Student: The target is a phage tail assembly protein: MKHEVIINNKKYEMPKMDVDTYMEYLEIRDDIMGTEKKNGLYTAAQFRKMMDCICMVYGNQFTVDELKDKDTGLGVAAIIMEFASIETSLGDEVNAKVEKLQENFSNGK

The starting minibinder is: SAREEFERELAFLRQLEPDLREEYRNAPPDNPLAREQYQKNLRYFRKVLRRFIRRFKRSVREEQ

Computed backbone of the complex, before any changes:
Amino acid sequence: MKHEVIINNKKYEMPKMDVDTYMEYLEIRDDIMGTEKKNGLYTAAQFRKMMDCICMVYGNQFTVDELKDKDTGLGVAAIIMEFASIETSLGDEVNAKVEKLQENFSNGK
Amino acid sequence: SAREEFERELAFLRQLEPDLREEYRNAPPDNPLAREQYQKNLRYFRKVLRRFIRRFKRSVREEQ
């Protein structure tokens, strides 16, 4: 399935990521994920980096202001989900089926 | 611990689902693609959640 987002009543497709964009994405992702959340929440700085990154991987077809617009953009949860979903568009290097409730999990180790 | 960190992040991710639903319920009426965006967000949520759980299971298996 192609990766797309709907903003301002328009659909934008994520273009194929070139190497420079991919490297920048990895740096941003590692920075955000390597910084602890404050009180279980992303900080404003982390969230701003998420929005910048979403715009970048979409080839800057829309701006942060358009992305976060209260009337025609995405809400906070949707933005977090769009950011989290970027890695799922980079291909499925995971070939195994998803397993539920395995003995390893029940051992708590 | 790794288990405690996993449980906290899992709880955070699971909270995103009702938050996505609430954002959809409160969407302005002049966004005709709101339902499509919400359904897409739910598909992404399931992929992200599944990938997160699988990554943890893999890390536990590799430590054995």
């Amino acid at each position: 399935m192609k990766h797309e987002v709907i903003i301002n009543n328009k659909k934008y497709e994520m273009p194929k990521m070139d190497v420079d964009t991919y490297m920048e994405y990895l740096e941003i992702r590692d920075d955000i994920m390597g910084t602890e959340k404050k009180n279980g929440l992303y900080t404003a700085a982390q969230f701003r980096k998420m929005m910048d990154c979403i715009c970048m991987v979409y080839g800057n077809q829309f701006t942060v202001d358009e992305l976060k617009d209260k009337d025609t953009g995405l809400g906070v949860a949707a933005i977090i989900m769009e950011f989290a979903s970027i890695e799922t568009s980079l291909g499925d290097e995971v070939n195994a089926k998803v397993e539920k409730l395995q003995e390893n999990f029940s051992n708590g180790k | 611990s790794a288990r405690e960190e996993f449980e906290r992040e899992l709880a955070f991710l699971r909270q995103l689902e009702p938050d996505l639903r609430e954002e959809y319920r409160n969407a302005p009426p002049d966004n005709p693609l709101a339902r499509e965006q919400y359904q897409k967000n739910l598909r992404y949520f399931r992929k992200v959640l599944r990938r997160f759980i699988r990554r943890f299971k893999r890390s536990v298996r590799e430590e054995q």

Tutor: All the structures and binding outcomes here are computed predictions, not measurements.

Student: What happens on changing the binder's aspartate 19 to leucine?

Tutor: The mutant ranks worse than the starting design. Either side chain, in the first helix, only grazes the target's Ala77, so leucine finds little to bury. Elsewhere, binder Asn41 gains contact with target Ala78, but binder Leu16 loses target Ala77 and binder Gln37 loses its hydrogen bond to target Glu82. The cost may be indirect.

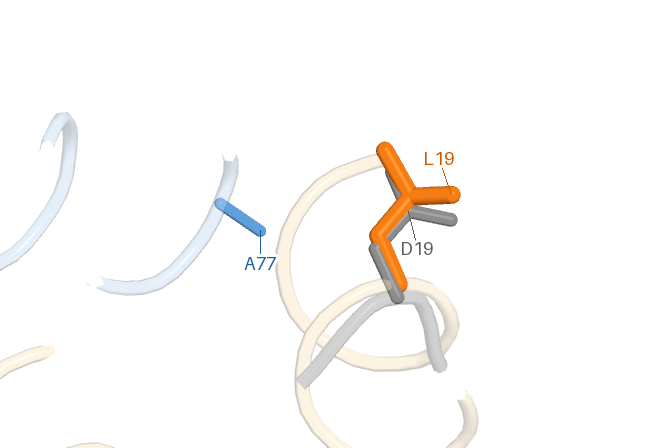
Aspartate 19 to leucine near target Ala77, with the old side chain gray, the new one orange and target residues blue. These views use one predicted model apiece and draw its polar contacts as dashes; the description keeps to bonds found in a majority of the models.

Student: And arginine 58 to leucine?

Tutor: Predicted affinity is about the same. Neither residue, late in the second helix, keeps a steady hold on the target. Binder Arg51 loses its salt bridge to target Glu87, with no evident cost. The starting design remains the running best.

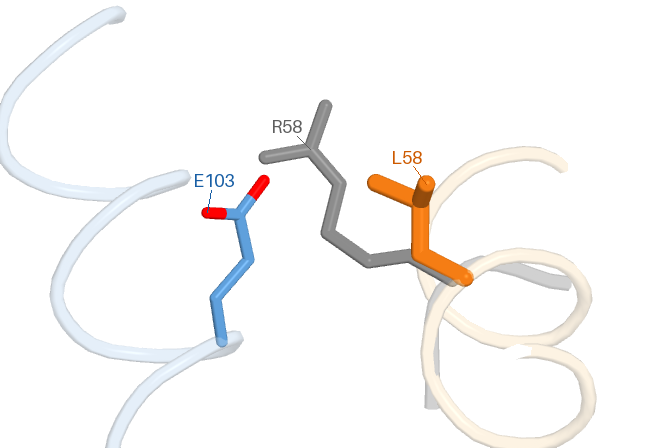
Arginine 58 to leucine with target Glu103, the old binder superimposed on the new pose.

Student: What about glutamate 23 to proline with arginine 43 to proline?

Tutor: This mutant is far less likely to bind, by the model, and cannot be placed with confidence. Glu23 hydrogen-bonds to the target backbone at Val76, Ala77 and Ala78, which proline's side chain cannot do. Arg43 has no stable target contact, but both positions lie in helices, which proline tends to break. Either change could be responsible.

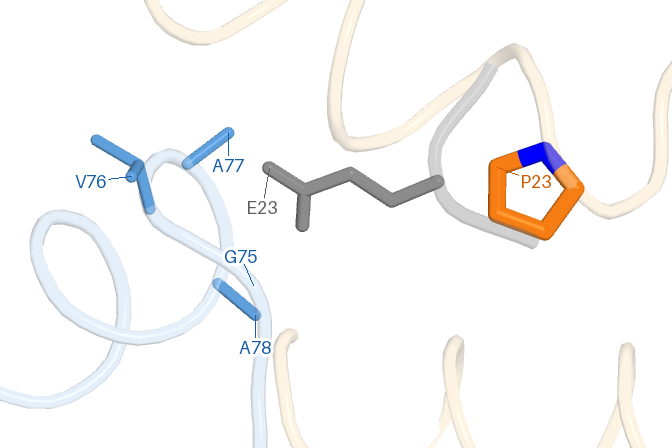
Glutamate 23 to proline near target Gly75, Val76, Ala77 and Ala78, the mutant overlaid on the earlier pose.

Student: How does arginine 55 to isoleucine fare?

Tutor: It comes out behind in the prediction. Arg55, on the second helix, forms a salt bridge with target Glu87, whereas the short, uncharged isoleucine makes no lasting contact. Binder Leu20 and Asn41 pick up contacts elsewhere, but these apparently don't replace the charge pair.

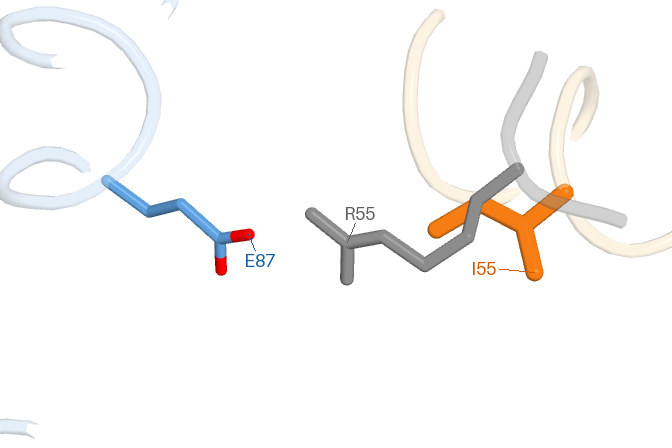
Arginine 55 to isoleucine beside target Glu87.

Student: Suppose tyrosine 44 becomes phenylalanine.

Tutor: That is inferior by the score. Tyr44, midway along the second helix, lies against target His3, Met81, Glu82 and Ser85 and hydrogen-bonds to the backbone of target Glu4. Phenylalanine keeps Met81 and Ser85 and adds Met1, but loses the rest, and binder Arg51 loses its salt bridge. Perhaps a bulky ring without a hydroxyl suits this partly polar spot poorly.

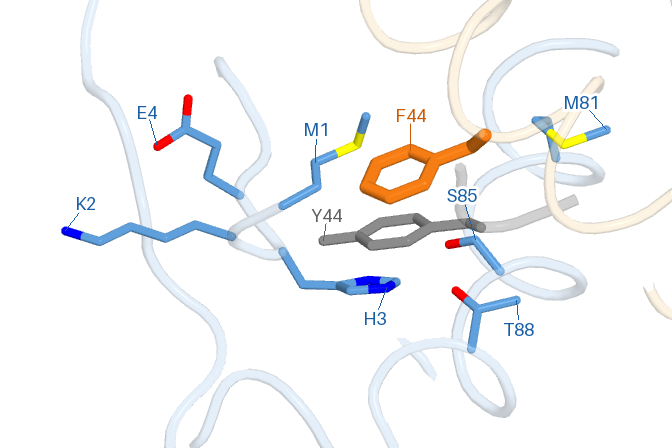
Tyrosine 44 to phenylalanine among target Met1, Lys2, His3, Glu4, Met81, Ser85 and Thr88.

Student: And glutamine 37 to tyrosine?

Tutor: Predicted affinity is much lower, with no reliable placement of the binder. Gln37, on the second helix, nestles against target Ile6 and Leu74 and hydrogen-bonds to the Ile6 backbone and to Glu82. A large, rigid ring probably cannot fit there or reproduce the amide's bonds.

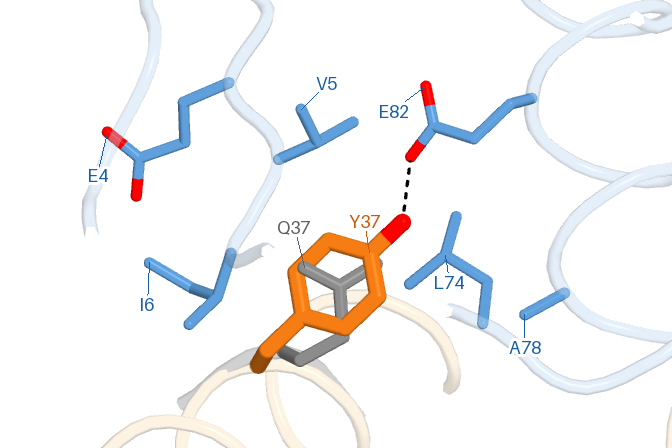
Glutamine 37 to tyrosine among target Glu4, Val5, Ile6, Leu74, Ala78 and Glu82.

Student: What does lysine 57 to arginine do?

Tutor: It ranks about level with the running best, which is still the starting design. Both side chains are positive, and neither engages the target consistently from this end of the second helix.

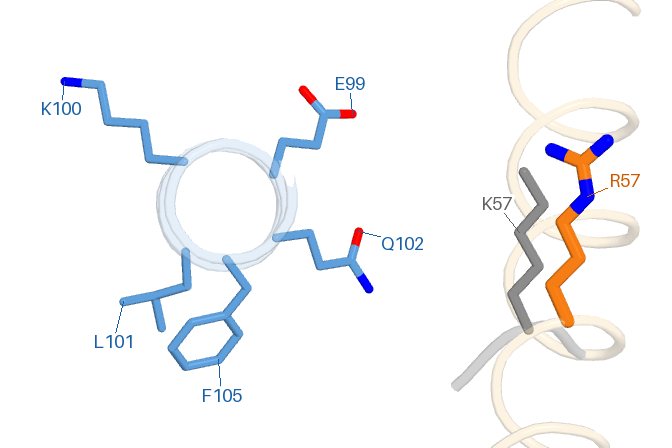
Lysine 57 to arginine with target Glu99, Lys100, Leu101, Gln102 and Phe105.

Student: What about lysine 40 to isoleucine together with arginine 43 to methionine?

Tutor: The pair is superior by the score and becomes the running best. Lys40 forms a salt bridge with target Glu82 and a hydrogen bond to the backbone of target Glu4. Isoleucine gives up both, still touches Glu4, and adds contact with target Ile6. Position 43 has no stable contact before or after. Nonpolar packing against the target's strand may help, but the credit cannot be split between the changes.

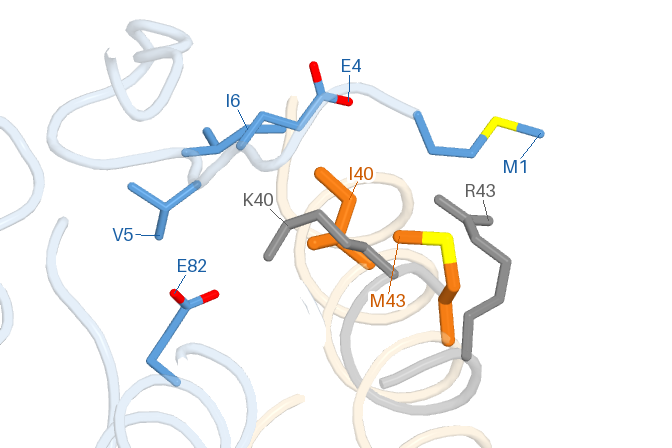
Lysine 40 to isoleucine and arginine 43 to methionine, with target Met1, Glu4, Val5, Ile6 and Glu82.

Student: On that background, how is valine 48 to threonine?

Tutor: It ranks worse. Val48, on the second helix, rests on target Met81, Ala84 and Ser85. Threonine keeps only Met81 of these and hydrogen-bonds to target Thr88, while binder Leu16 and Tyr44 both lose Met81. The two side chains have similar shapes, so the hydroxyl probably unsettles a largely nonpolar patch.

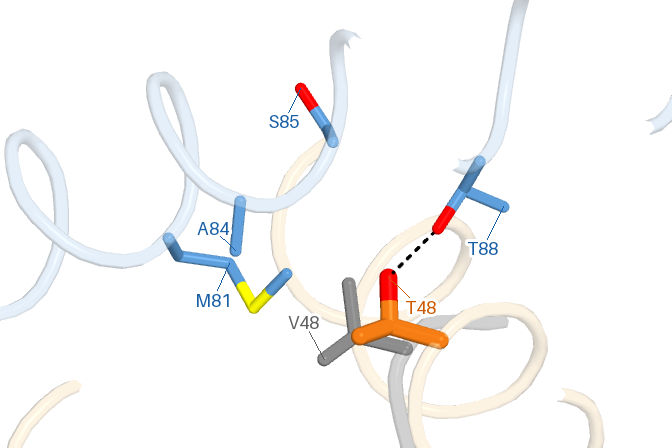
Valine 48 to threonine against target Met81, Ala84, Ser85 and Thr88.

Student: And glutamate 9 to histidine?

Tutor: The prediction puts it roughly even, so the running best stands. Glu9, in the first helix, forms a salt bridge with target Lys37. Histidine instead touches Lys37 and hydrogen-bonds to the target's Glu36, and binder Phe12 likewise shifts from Lys37 to Glu36. One polar arrangement seems to substitute for another.

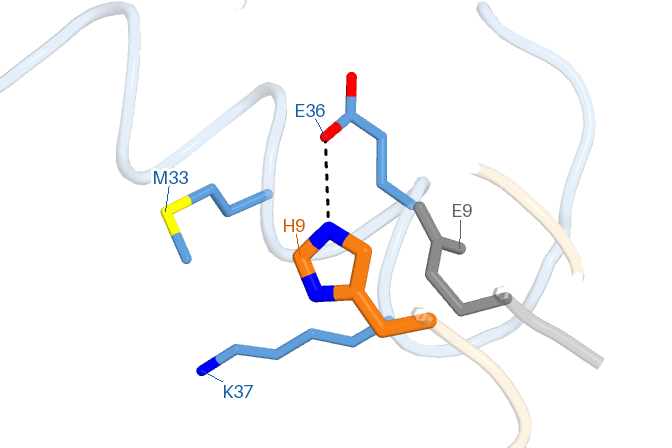
Glutamate 9 to histidine near target Met33, Glu36 and Lys37.

Student: What if glutamate 9 goes to leucine and leucine 33 to phenylalanine?

Tutor: By the model, that mutant is less likely to bind. Leu9 loses the salt bridge and only brushes target Lys37. Phe33, in the loop between the helices, meets target Ile6 and Asn9 just as leucine does, while binder Pro32 loses Asn9. Either the missing polar contact or the extra bulk could be the cause.

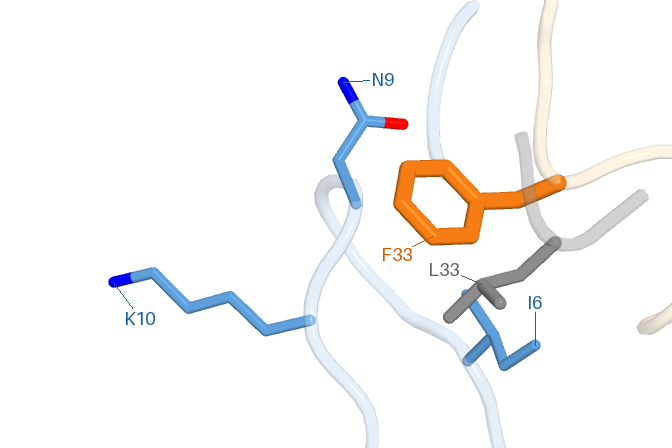
Leucine 33 to phenylalanine near target Ile6, Asn9 and Lys10.

Student: How about glutamate 23 to asparagine?

Tutor: It falls far behind in the prediction. Asparagine loses the contacts with target Gly75 and Ala77 and the hydrogen bonds to the backbone from Val76 to Ala78. That stretch begins a target helix, where exposed backbone NH groups welcome a negative charge. Glutamate probably caps it, and asparagine is shorter and neutral. Binder Leu16 and Leu20 also lose contacts, and a new salt bridge from binder Arg54 to target Glu99 doesn't compensate.

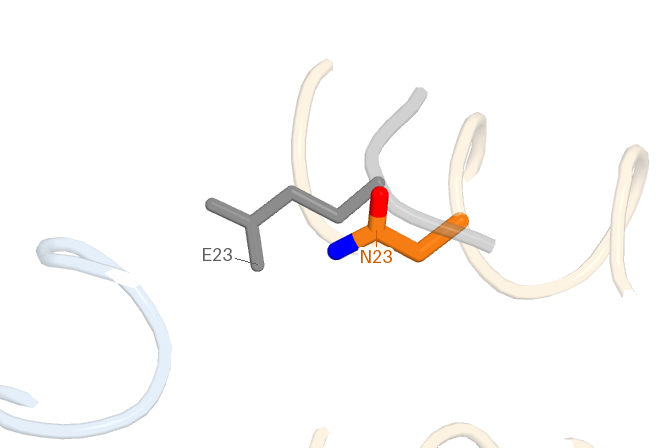
Glutamate 23 to asparagine, the old binder superimposed on the new pose, with no target residue near enough to draw.

Student: And leucine 20 to tyrosine with arginine 51 to tyrosine?

Tutor: This ranks far worse, and the model settles on no trustworthy complex. Leu20 sits against target Ala77 and Ala78, where a ring may be too large. Arg51 touches target Thr88 and pairs with Glu87, a salt bridge tyrosine cannot make. The two effects can't be separated.

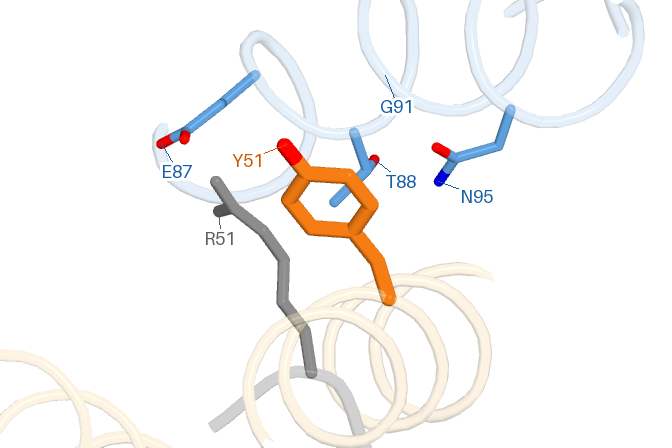
Arginine 51 to tyrosine near target Glu87, Thr88, Gly91 and Asn95.

Student: What comes of leucine 33 to threonine?

Tutor: Predicted affinity is higher, and this mutant takes over as the running best. Threonine preserves the loop's contacts with target Ile6 and Asn9 and adds a hydrogen bond to Asn9. Its methyl and hydroxyl groups plausibly suit a site with one nonpolar and one polar neighbor.

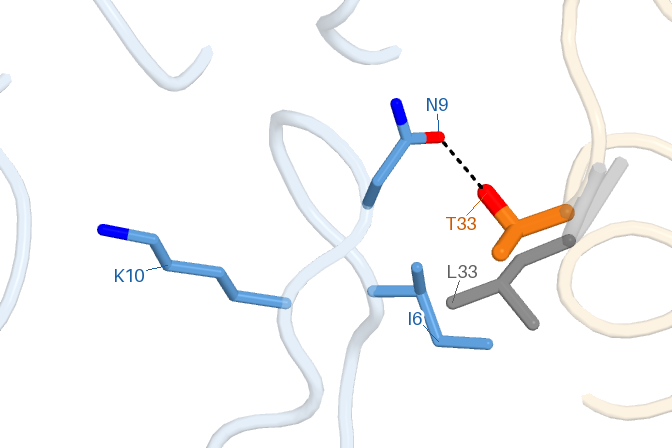
Leucine 33 to threonine near target Ile6, Asn9 and Lys10.

Student: And tyrosine 44 to asparagine?

Tutor: It comes out ahead in the prediction and is carried forward. Asparagine keeps target Met81 and Ser85 but gives up His3, Glu82 and the hydrogen bond to Glu4. Elsewhere, binder Asn31 gains a hydrogen bond to the backbone of target Asp71. Phenylalanine loses the same tyrosine contacts and ranks worse, so those losses can't explain both results. A small polar residue may let the binder seat better, though the contacts don't establish that.

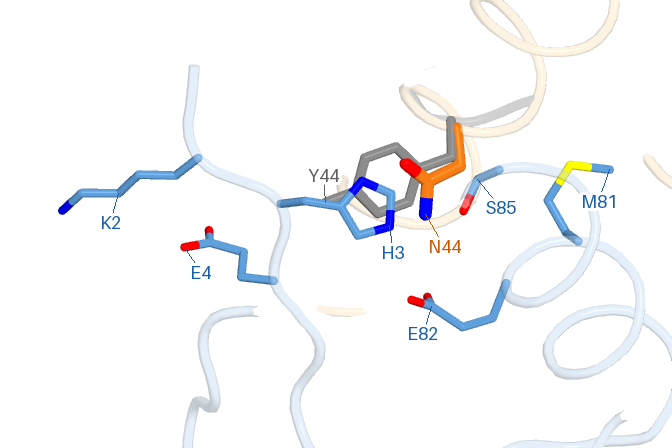
Tyrosine 44 to asparagine among target Lys2, His3, Glu4, Met81, Glu82 and Ser85.

Student: What about asparagine 41 to leucine combined with valine 48 to threonine?

Tutor: The combination is far inferior by the score. Asn41, on the second helix, only skims target Ala78 and Met81, while leucine meets Leu74. Thr48 leaves target Met81 and Ala84 and hydrogen-bonds to Ser85 and Thr88. The binder shifts, pulling its Phe12 off target Ile80, its Leu20 off Ala77 and its Thr33 off Ile6. This mutant alone can't show which change is responsible.

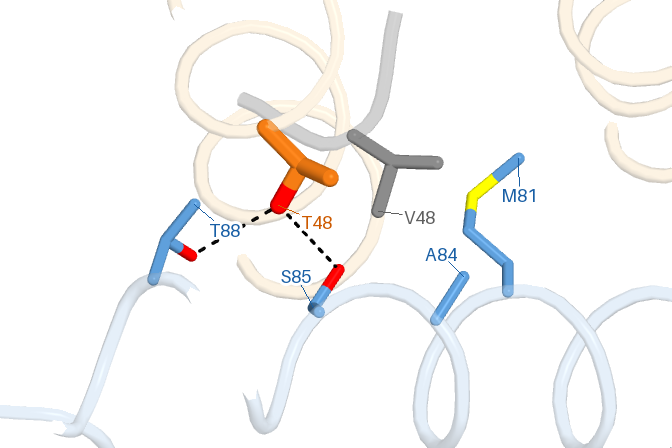
Valine 48 to threonine with target Met81, Ala84, Ser85 and Thr88.

Student: And asparagine 41 to leucine by itself?

Tutor: Its predicted affinity is far below that of the running best, and its position on the target is uncertain. Asparagine's light contacts don't explain so large a drop. Possibly the space beside target Ala78 and Met81 cannot take a bulkier, nonpolar residue.

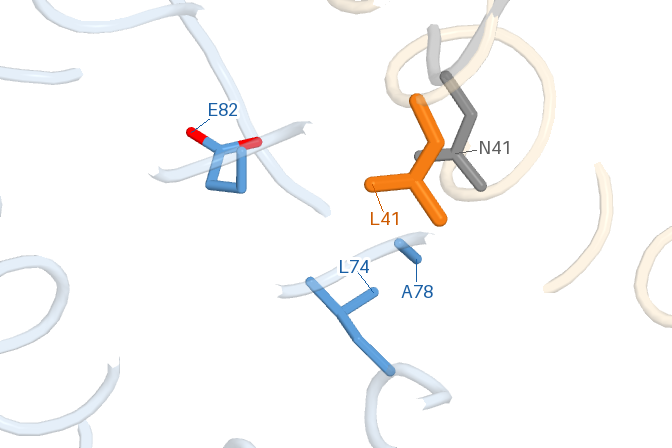
Asparagine 41 to leucine near target Leu74, Ala78 and Glu82, the mutant overlaid on the earlier pose.

Student: And valine 48 to threonine alone, on the present running best?

Tutor: That ranks far worse, so either change suffices for a large drop. Threonine again trades target Met81 and Ala84 for hydrogen bonds to Ser85 and Thr88. Binder Asn44 loses target Met81, binder Leu20 loses Ala77 and binder Thr33 loses Ile6. On both backgrounds, new hydrogen bonds seem a poor exchange for valine's packing.

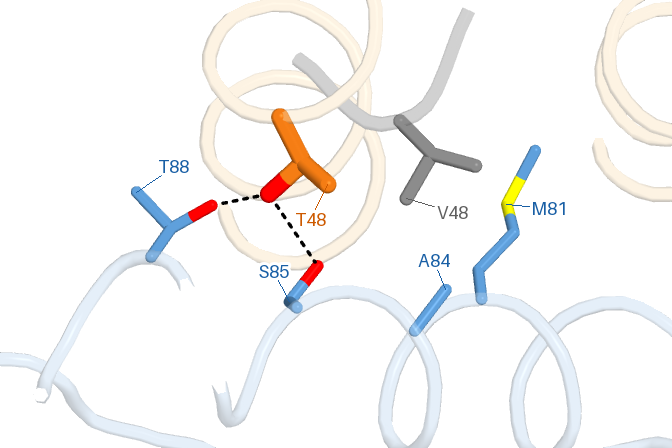
Valine 48 to threonine beside target Met81, Ala84, Ser85 and Thr88.

Student: Which design is best overall?

Tutor: The one carrying leucine 33 to threonine, lysine 40 to isoleucine, arginine 43 to methionine and tyrosine 44 to asparagine. It ranks far better than the start, with a confidently predicted interface.

Its sequence is: SAREEFERELAFLRQLEPDLREEYRNAPPDNPTAREQYQINLMNFRKVLRRFIRRFKRSVREEQ

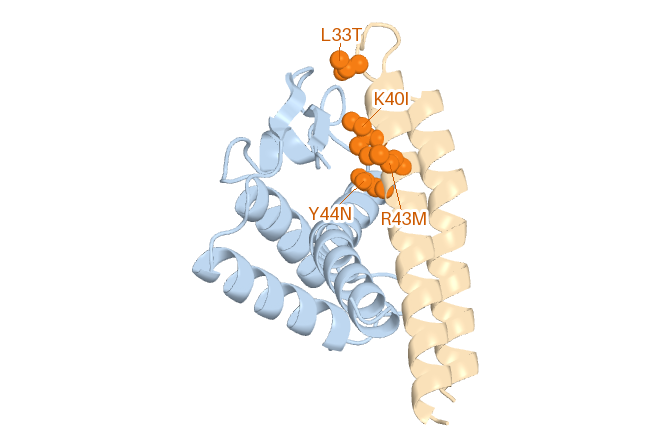
The final complex, with the target pale blue, the binder pale orange and the changed side chains as orange spheres.

Student: So what does this target want from a binder?

Tutor: The predictions favor nonpolar packing along the target helix from Ala77 to Ser85, supplied by binder Phe12, Leu16, Leu20, Phe45 and Val48. Of these, only Val48 is probed alone, and it fares better than threonine. Around that core, they favor binder Glu23 capping the target helix, binder Gln37 bonding to the backbone of target Ile6, and binder Arg55, alongside Arg51, facing target Glu87.

Small polar side chains are preferred on the binder: threonine at 33 and asparagine at 41 and 44. Isoleucine at 40, against target Ile6, is supported only together with methionine at 43. Binder position 9 accepts glutamate or histidine, and 57 and 58 tolerate the changes tried.

The predictions argue against a shorter, neutral residue at binder position 23, tyrosine at 37, phenylalanine at 44, leucine at 19 or 41, a hydroxyl at 48 and losing the charge at 55. Helical prolines and tyrosines at 20 and 51 also look unfavorable, though that evidence comes only from paired changes.